The target is the ribonuclease P protein component of Clostridium botulinum.

Target sequence: MKENKIRKNKEFRHVYRRGKSYSNRLLVLYICKNRCNINRLGVSVSKKVGKSVIRNRVKRLIKESYRLNLDENMKKGYDLVFIARNSSNDRDYKDIESALINLLKKAGIYN

Starting antibody Fv, numbered sequentially along each chain: VH: QVQLVQSGAEVKKPGSSVKVSCKASGGQSNDLRTHWVRQAPGQGLEWMGIIFIHVDLAYYNQRFKGRVTITADESTSTAYMELSSLRSEDTAVYYCARHIQDPDSDERDIVWGQGTLVTVSS VL: DIVMTQTPLSLSVTPGQPASISCRSSQSLLDDDGDSILHWYLQKPGQSPQLLIYEVSNRQSGVPDRFSGSGSGTDFTLKISRVEAEDVGVYYCMQEYDFESTFGQGTKLEIK

Predicted complex (target, then binder):
């Protein structure tokens, strides 16, 4: 029944309001505890990043980076929202992946 | 330490608008949420709105009925509050207050600017 | 609009004595996790407000342990176990439960 994705605006705003945030040049991560034993992912890409083709590409890169870097030892029970900053608009998968891993380590959910 | 520096005092006529700036400097914070709060002379604090800079999202106190616009420029670490259709009861000190997450200590804080006096008189 | 009502609005305390300030919301501040998102601020004379207590009971760094917060749902309390001269000012509660925040009216604390 529980989903691995954050979809509703209400859920995003809850994480922004209550969560801790971490940032680097490409991404921002908001993270807060949830009442589930699973991690849930949200991705936000503002219109400042670019037009819809660019935004959709950046969103895909973030989602794919997250999916391919899941670790069995990662702490569970968190809602995670990644937000693309303007400078992510022309980056490739390797750049996005490196930025995402950096934030997961800063948040202390990688072991 | 992050400090918030606001633009200077202003004197305005009824019916005009004012735009107050709030620039963050002197440190790093991973949290970019900024409140705007005002205080009329001799009165309490009144919340005006908040902006979540990196998600392009602002929420407002409905008492202002759309007279308030809150914006930000992330590249300059500056938030703005514009209040339109000014009335004499809008005479107040306007504060910005920014969420701070200290990267070294895991502590939260909310740091306030020095305040900007806006006087509305005919 | 969630209305926050503080009592008393004014408080005069002999140094070394306790003080208690109540804050009541017009509706429950309990979120889906059972937490209430209510903060306490102090505005000392001539200064900008400063955070004392966040999320009901969490003391901000640098705030003396004589300050404590408690409560849930609609009723919240700030206590000062022993009032000192530096505690003078106006105390505000603020809810951040909703996307729109509100402050209480403030409680002025003075030394007798």
């Amino acid at each position: 029944m529980k989903e691995n994705k954050i979809r509703k605006n209400k859920e995003f705003r809850h994480v922004y309001r209550r969560g801790k945030s971490y940032s680097n040049r490409l991404l921002v991560l908001y993270i807060c505890k949830n009442r589930c034993n699973i991690n849930r992912l949200g991705v936000s890409v503002s219109k400042k990043v670019g037009k819809s083709v660019i935004r959709n590409r950046v969103k895909r890169l973030i989602k794919e980076s997250y999916r391919l870097n899941l670790d069995e030892n990662m702490k569970k029970g968190y809602d995670l929202v990644f937000i693309a900053r303007n400078s992510s608009n022309d980056r490739d998968y390797k750049d996005i992946e490196s930025a995402l891993i950096n934030l997961l380590k800063k948040a202390g959910i990688y072991n | 330490q992050v400090q918030l520096v606001q633009s200077g005092a202003e004197v305005k006529k009824p019916g005009s608008s004012v735009k107050v700036s709030c620039k963050a400097s002197g440190g790093q914070s991973n949290d970019l949420r900024t409140h705007w709060v005002r205080q009329a002379p001799g009165q309490g604090l009144e919340w005006m709105g908040i902006i979540f800079i990196h998600v392009d999202l602002a929420y407002y106190n409905q008492r202002f009925k759309g007279r308030v616009t809150i914006t930000a420029d992330e590249s300059t670490s500056t938030a703005y509050m514009e209040l339109s259709s000014l009335r004499s009861e809008d005479t107040a000190v306007y504060y910005c207050a920014r969420h701070i997450q200290d990267p070294d200590s895991d502590e939260r804080d909310i740091v306030w600017g020095q305040g900007t006096l806006v006087t509305v008189s005919s | 609009d969630i209305v926050m009502t503080q009592t008393p609005l004014s408080l005069s305390v002999t140094p070394g004595q306790p003080a208690s300030i109540s804050c009541r919301s017009s509706q429950s501040l309990l979120d889906d996790d059972g937490d209430s998102i209510l903060h306490w601020y102090l505005q000392k004379p001539g200064q900008s407000p400063q955070l004392l207590i966040y999320e009901v009971s969490n003391r901000q760094s640098g705030v003396p342990d004589r300050f404590s917060g408690s409560g849930s749902g609609t009723d919240f309390t700030l206590k000062i176990s022993r009032v000192e001269a530096e505690d003078v000012g106006v105390y505000y509660c603020m809810q951040e439960y909703d996307f729109e925040s509100t402050f209480g009216q403030g409680t002025k604390l003075e030394i007798k």

All structures and binding changes are computed predictions, not measurements.

The first mutant changes light aspartate 31 to lysine, isoleucine 37 to glutamate and aspartate 98 to glutamine. In the starting design, the initial reference, light Asp31 and Ile37 meet target Arg18 by salt bridge and packing respectively, while light Asp98 grazes target Arg17. Predicted affinity worsens. No reliable pose emerges, but lysine plausibly repels the arginine that aspartate attracted.

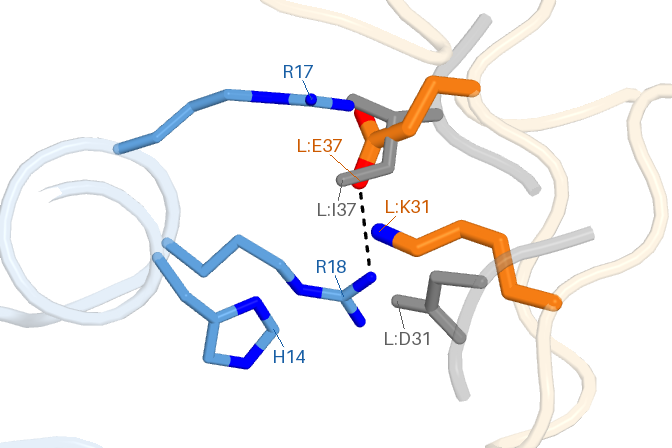
Light aspartate 31 to lysine and isoleucine 37 to glutamate (old side chains gray, new orange) near target His14, Arg17 and Arg18 (blue). Throughout, dashed lines are the polar contacts of just the one model drawn; the description keeps to bonds found in a majority of the models.

The next mutant changes light aspartate 33 to asparagine and glutamate 96 to aspartate. The former salt-bridges target Arg35; the latter scarcely reaches Arg17. With both installed, the antibody is predicted to bind better and becomes the reference. Light Asn33 hydrogen-bonds to the target backbone at Lys33 and Arg35, and light Asp96 salt-bridges target Arg17. Either gain could be responsible.

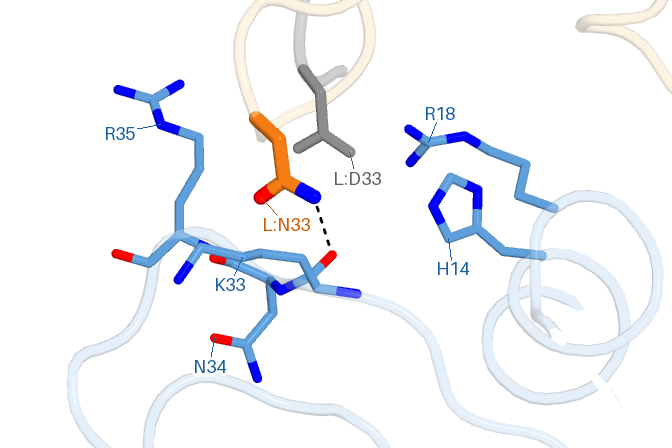
Light aspartate 33 to asparagine near target Lys33, Asn34 and Arg35.

Heavy aspartate 31 to threonine and valine 55 to leucine accompany light tyrosine 97 to leucine. The valine packs against target Tyr16 and Ile83, while the others make marginal contact. The combination improves predicted binding and is carried forward. Heavy Leu55 also reaches target Tyr30, and the other new residues make no lasting contact. Fuller hydrophobic packing is a likely, though unisolated, cause.

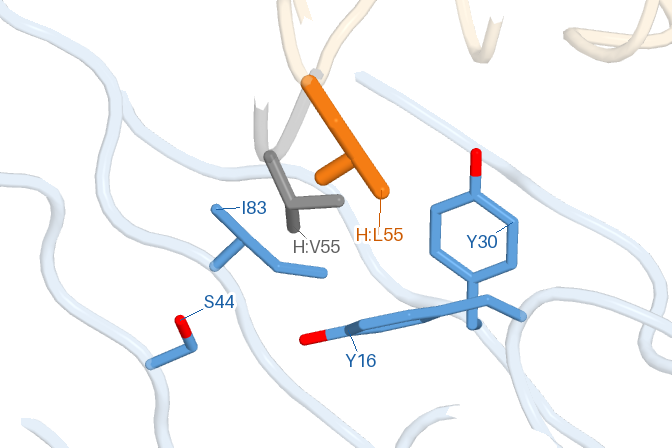
Heavy valine 55 to leucine near target Tyr16, Tyr30 and Ile83.

Heavy leucine 55 to glutamate alters that same packing residue, and light leucine 97 to tyrosine replaces one without stable contacts. The expected effect on affinity is detrimental. The pose shifts, with heavy Glu55 pairing with target Lys48 and light Tyr97 bonding to target Arg17 and Arg18. These polar contacts apparently cannot replace the hydrophobic packing.

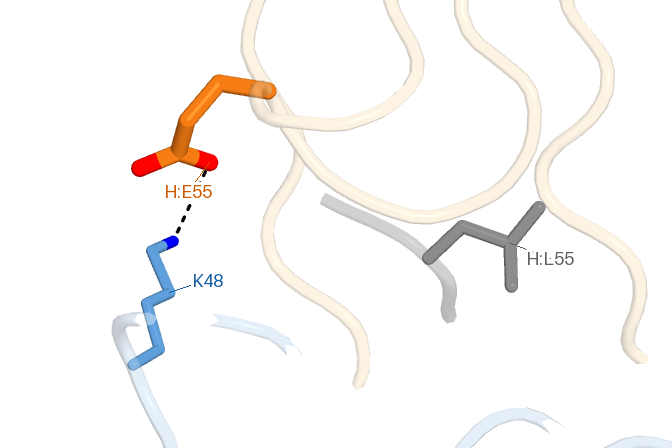
Heavy leucine 55 to glutamate near target Lys48, with the old binder overlaid on the new pose.

Heavy leucine 32 to asparagine is paired with light asparagine 33 to aspartate. The leucine rests on target Ser21 and Tyr30, and light Asn33 contacts target Lys33 and Arg35. The modelled hold on the target is about unchanged, so the reference stays. Heavy Asn32 bonds to the backbone of target Gly19 and the Arg35 salt bridge returns, but lost backbone bonds from heavy Arg33 may offset this.

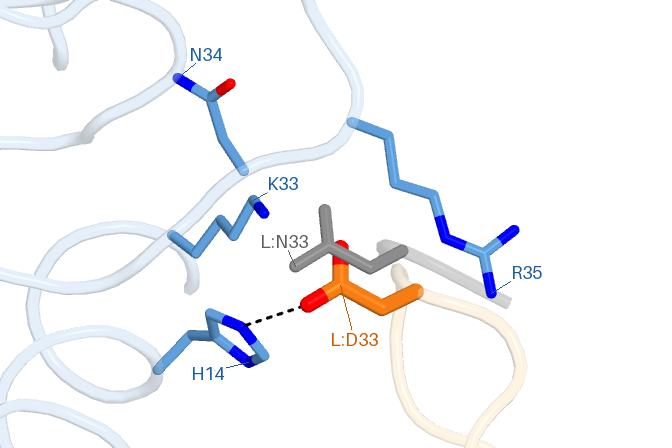
Light asparagine 33 to aspartate near target His14, Lys33 and Arg35.

Heavy leucine 32 to isoleucine and arginine 33 to tryptophan come with light isoleucine 37 to glutamate. Originally these contact target Ser21 and Tyr30, the backbone of Tyr16, Arg17 and Gly19, and Arg18, respectively. This mutant is predicted to be a far weaker binder than the reference. Without a dependable pose the cause is uncertain, though tryptophan's bulk or lost hydrophobic packing at light 37 could contribute.

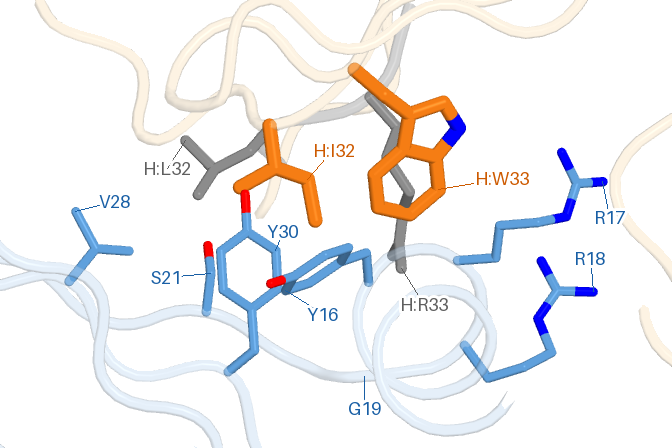
Heavy arginine 33 to tryptophan and leucine 32 to isoleucine near target Tyr16, Arg17, Gly19 and Tyr30.

Another mutant changes heavy proline 103 to glutamine, heavy serine 105 to glutamate and light glutamate 55 to tyrosine. The serine's backbone bonds to target Lys20, the proline brushes Lys20 and Tyr22, and the glutamate grazes Arg18. Predicted affinity probably worsens. Heavy Gln103 takes up a backbone bond to target Lys20 as heavy Glu105 loses one, and light Tyr55 engages target Arg18. Losing the salt bridge from heavy Asp106 to target Lys33 may contribute.

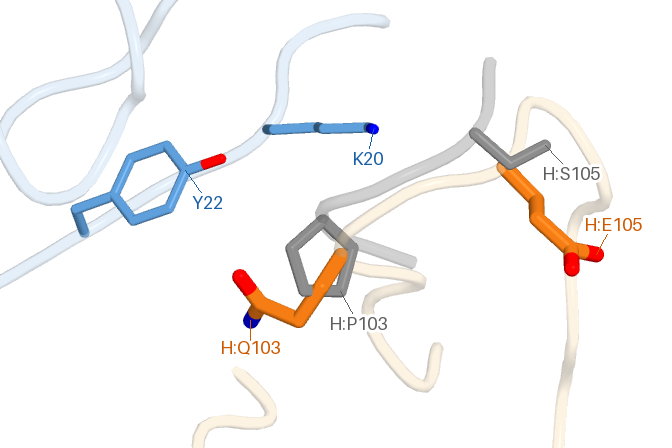
Heavy proline 103 to glutamine and serine 105 to glutamate near target Lys20 and Tyr22.

Heavy arginine 33 to tyrosine and light isoleucine 37 to tryptophan replace residues contacting the target backbone around Arg17 and target Arg18, respectively. With these installed, the antibody is expected to be a roughly equivalent binder, and the reference stands. The tyrosine keeps a bond to the Arg17 backbone and the tryptophan still lies against Arg18, suggesting that aromatics are tolerated when these contacts survive.

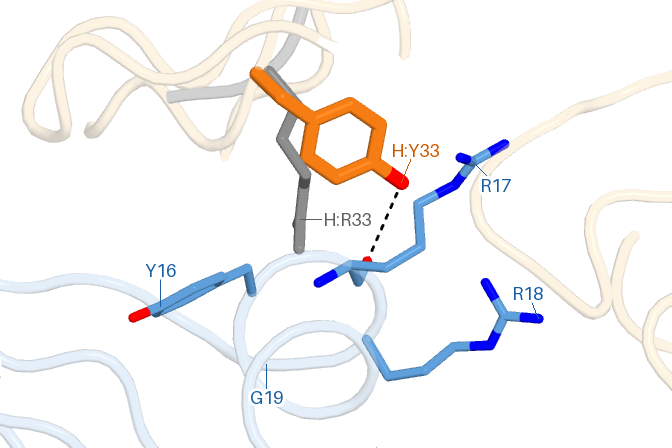
Heavy arginine 33 to tyrosine near target Tyr16, Arg17, Arg18 and Gly19.

Light isoleucine 37 to valine and phenylalanine 99 to aspartate follow. The isoleucine touches target Arg18, and the phenylalanine covers Arg13, Tyr16 and Arg17. The pair has essentially no effect on predicted binding and is not kept. Valine retains Arg18, while aspartate salt-bridges Arg13, perhaps compensating for the missing ring.

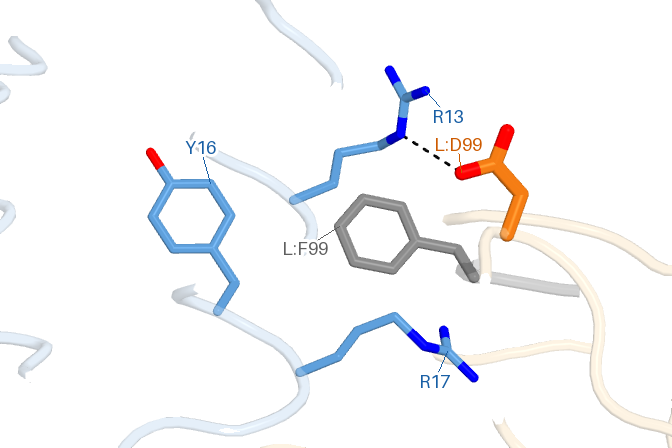
Light phenylalanine 99 to aspartate near target Arg13, Tyr16 and Arg17.

Heavy glutamine 101 to tyrosine joins light aspartate 98 to glutamate and phenylalanine 99 to aspartate. The glutamine bonds to the backbone of target Ser21, and both light residues engage target Arg13 and Arg17. The computed effect on affinity is detrimental. Heavy Tyr101 bonds to target Gly19 instead, and light Glu98 turns to target Lys10, leaving Arg13 to light Asp99. The longer side chains may fit the original partners poorly.

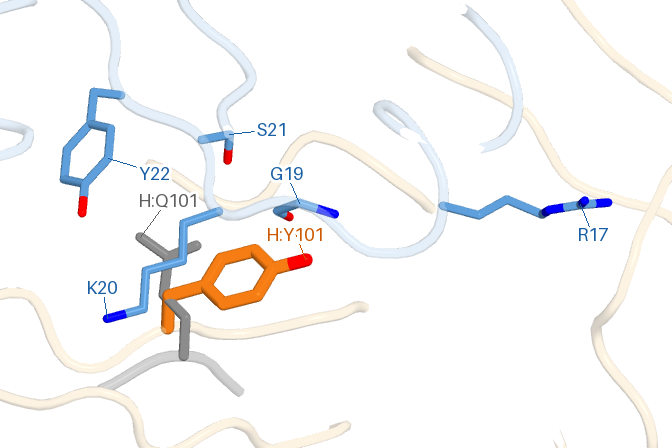
Heavy glutamine 101 to tyrosine near target Gly19, Lys20 and Ser21.

Heavy histidine 54 to valine is combined with light aspartate 32 to isoleucine. The histidine touches target Val28; the aspartate salt-bridges Lys10 but lies near Glu11. The predicted hold on the target is far stronger, and this mutant becomes the reference. Valine keeps the Val28 contact, isoleucine settles against target His14, and heavy Thr31 gains bonds to target Ser21 and Tyr30, although heavy Arg33 loses its bonds to the target backbone. Relieved repulsion and better nonpolar packing are plausible causes, but neither substitution is tested alone.

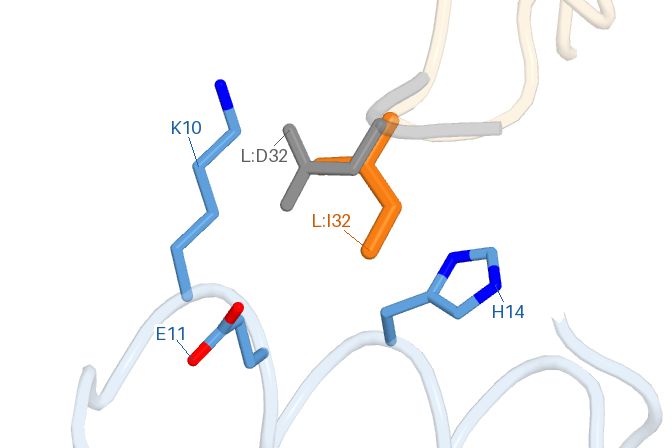
Light aspartate 32 to isoleucine near target Lys10, Glu11 and His14.

Heavy glutamine 101 to lysine and light aspartate 98 to threonine replace the partners of the target's Ser21 backbone and Arg13. The mutant is predicted to bind far more weakly than the reference. It cannot be placed with confidence, but adding positive charge and removing negative charge likely suits this basic surface poorly.

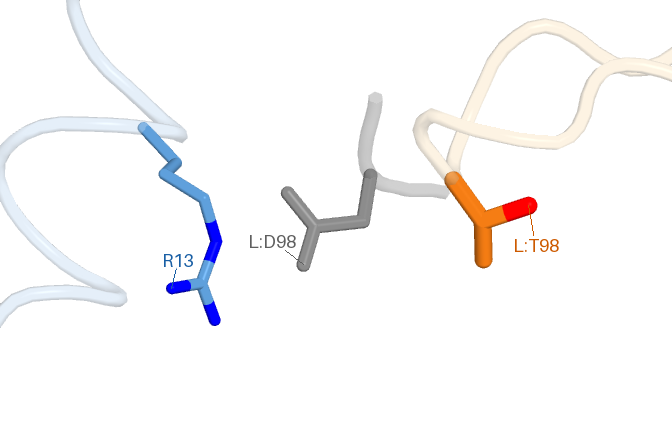
Light aspartate 98 to threonine near target Arg13.

Light aspartate 98 to threonine recurs with heavy asparagine 30 to isoleucine and arginine 33 to leucine. The aspartate pairs with target Arg13, the asparagine lacks a stable partner, and the arginine rests on target Arg17. Predicted affinity worsens sharply. Heavy Ile30 reaches target Arg85 and heavy Leu33 keeps target Arg17, but light Thr98 disengages. The lost salt bridge is a reasonable suspect, since both mutants carrying light Thr98 fare badly.

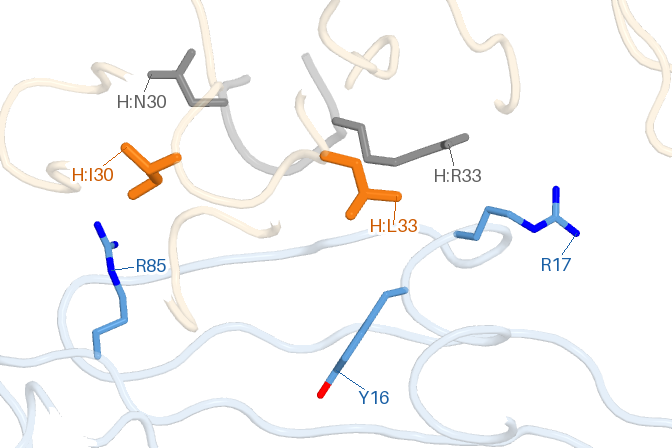
Heavy arginine 33 to leucine and asparagine 30 to isoleucine near target Tyr16, Arg17 and Arg85.

Light isoleucine 37 to valine and phenylalanine 99 to aspartate are repeated on the current reference, where the isoleucine touches target Arg17 and the phenylalanine Arg13 and Tyr16. With both installed, the antibody is predicted to be an inferior binder. Valine meets target Arg18 and aspartate salt-bridges Arg13, but heavy Thr31 and Phe52 lose contacts with target Tyr30. This previously neutral pair may disturb the newer reference's fit.

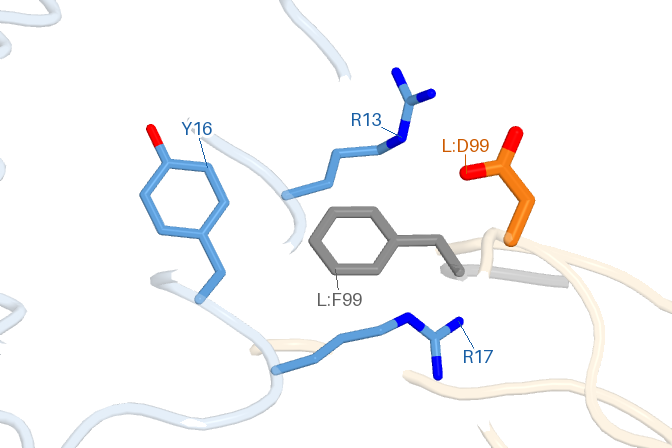
Light phenylalanine 99 to aspartate beside target Arg13, Tyr16 and Arg17.

Heavy phenylalanine 52 to asparagine accompanies light glutamate 55 to glutamine. The ring lies against target Tyr16 and Tyr30, and the glutamate now salt-bridges Arg18. The pair greatly weakens predicted binding. No trustworthy pose results; the loss of aromatic packing, charge pairing or both could explain it.

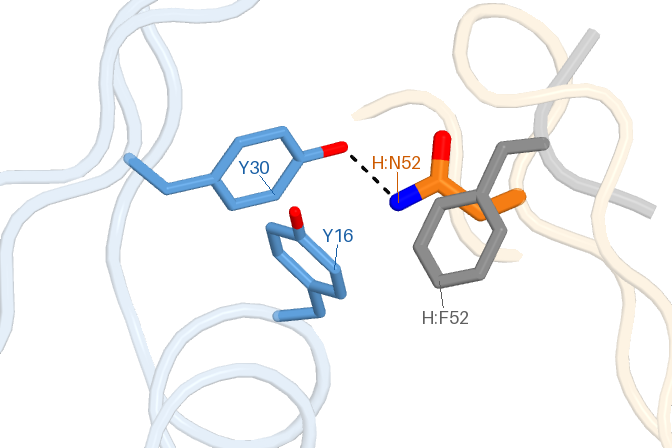
Heavy phenylalanine 52 to asparagine near target Tyr16 and Tyr30.

Heavy leucine 32 to tyrosine and isoleucine 100 to glycine join light isoleucine 37 to valine. Heavy Leu32 skims target Gly19 and Ser21, heavy Ile100 has no persistent target contact, and light Ile37 touches target Arg17. The expected effect on affinity is detrimental. In a shifted pose, tyrosine only grazes Ser21, glycine's backbone bonds to target Lys20 and valine meets Arg18. Heavy Thr31 loses its bonds to target Ser21 and Tyr30, which may outweigh the gains.

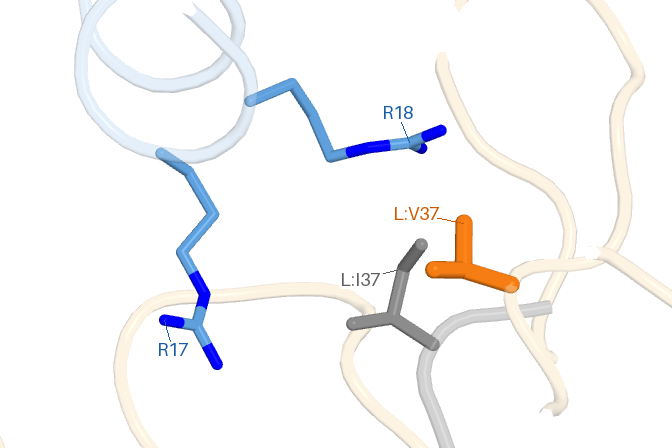
Light isoleucine 37 to valine near target Arg17 and Arg18.

The best design is the standing reference, carrying heavy Thr31, Val54 and Leu55 and light Ile32, Asn33, Asp96 and Leu97. It is predicted to bind far better than the start, with a moderately confident interface.

Final sequence: VH: QVQLVQSGAEVKKPGSSVKVSCKASGGQSNTLRTHWVRQAPGQGLEWMGIIFIVLDLAYYNQRFKGRVTITADESTSTAYMELSSLRSEDTAVYYCARHIQDPDSDERDIVWGQGTLVTVSS VL: DIVMTQTPLSLSVTPGQPASISCRSSQSLLDINGDSILHWYLQKPGQSPQLLIYEVSNRQSGVPDRFSGSGSGTDFTLKISRVEAEDVGVYYCMQDLDFESTFGQGTKLEIK

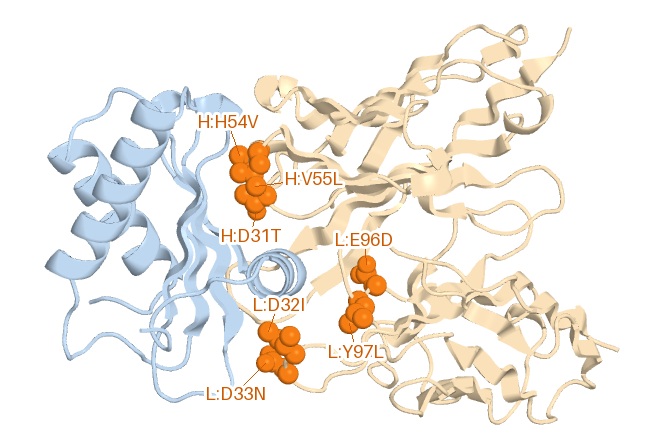
The final complex, with the target pale blue, the binder pale orange and side chains differing from the start as orange spheres.

For this target, the predictions favor hydrophobic packing flanked by acidic residues. An aromatic at heavy 52 and aliphatic side chains at heavy 54 and 55 cover target Tyr16, Val28, Tyr30 and Ile83. Nonpolar light Ile32, Ile37 and Phe99 lie against target His14, Arg17 and Arg13, respectively. Light Asp31, Asp35 and Glu55 surround target Arg18, while light Asp98, heavy Asp56 and heavy Glu74 pair with target Arg13, Lys48 and Arg85. Polar heavy Thr31 and Gln101 hydrogen-bond to target Ser21, and the backbone of the third heavy loop holds target Lys20.

Although every substitution is tested in combination, the predictions argue against lysine at light 31 or heavy 101, polar residues at heavy 52 or 55, glutamate at light 37, and replacing light Asp98. Even on this basic surface, they do not favor trading hydrophobic packing for another salt bridge.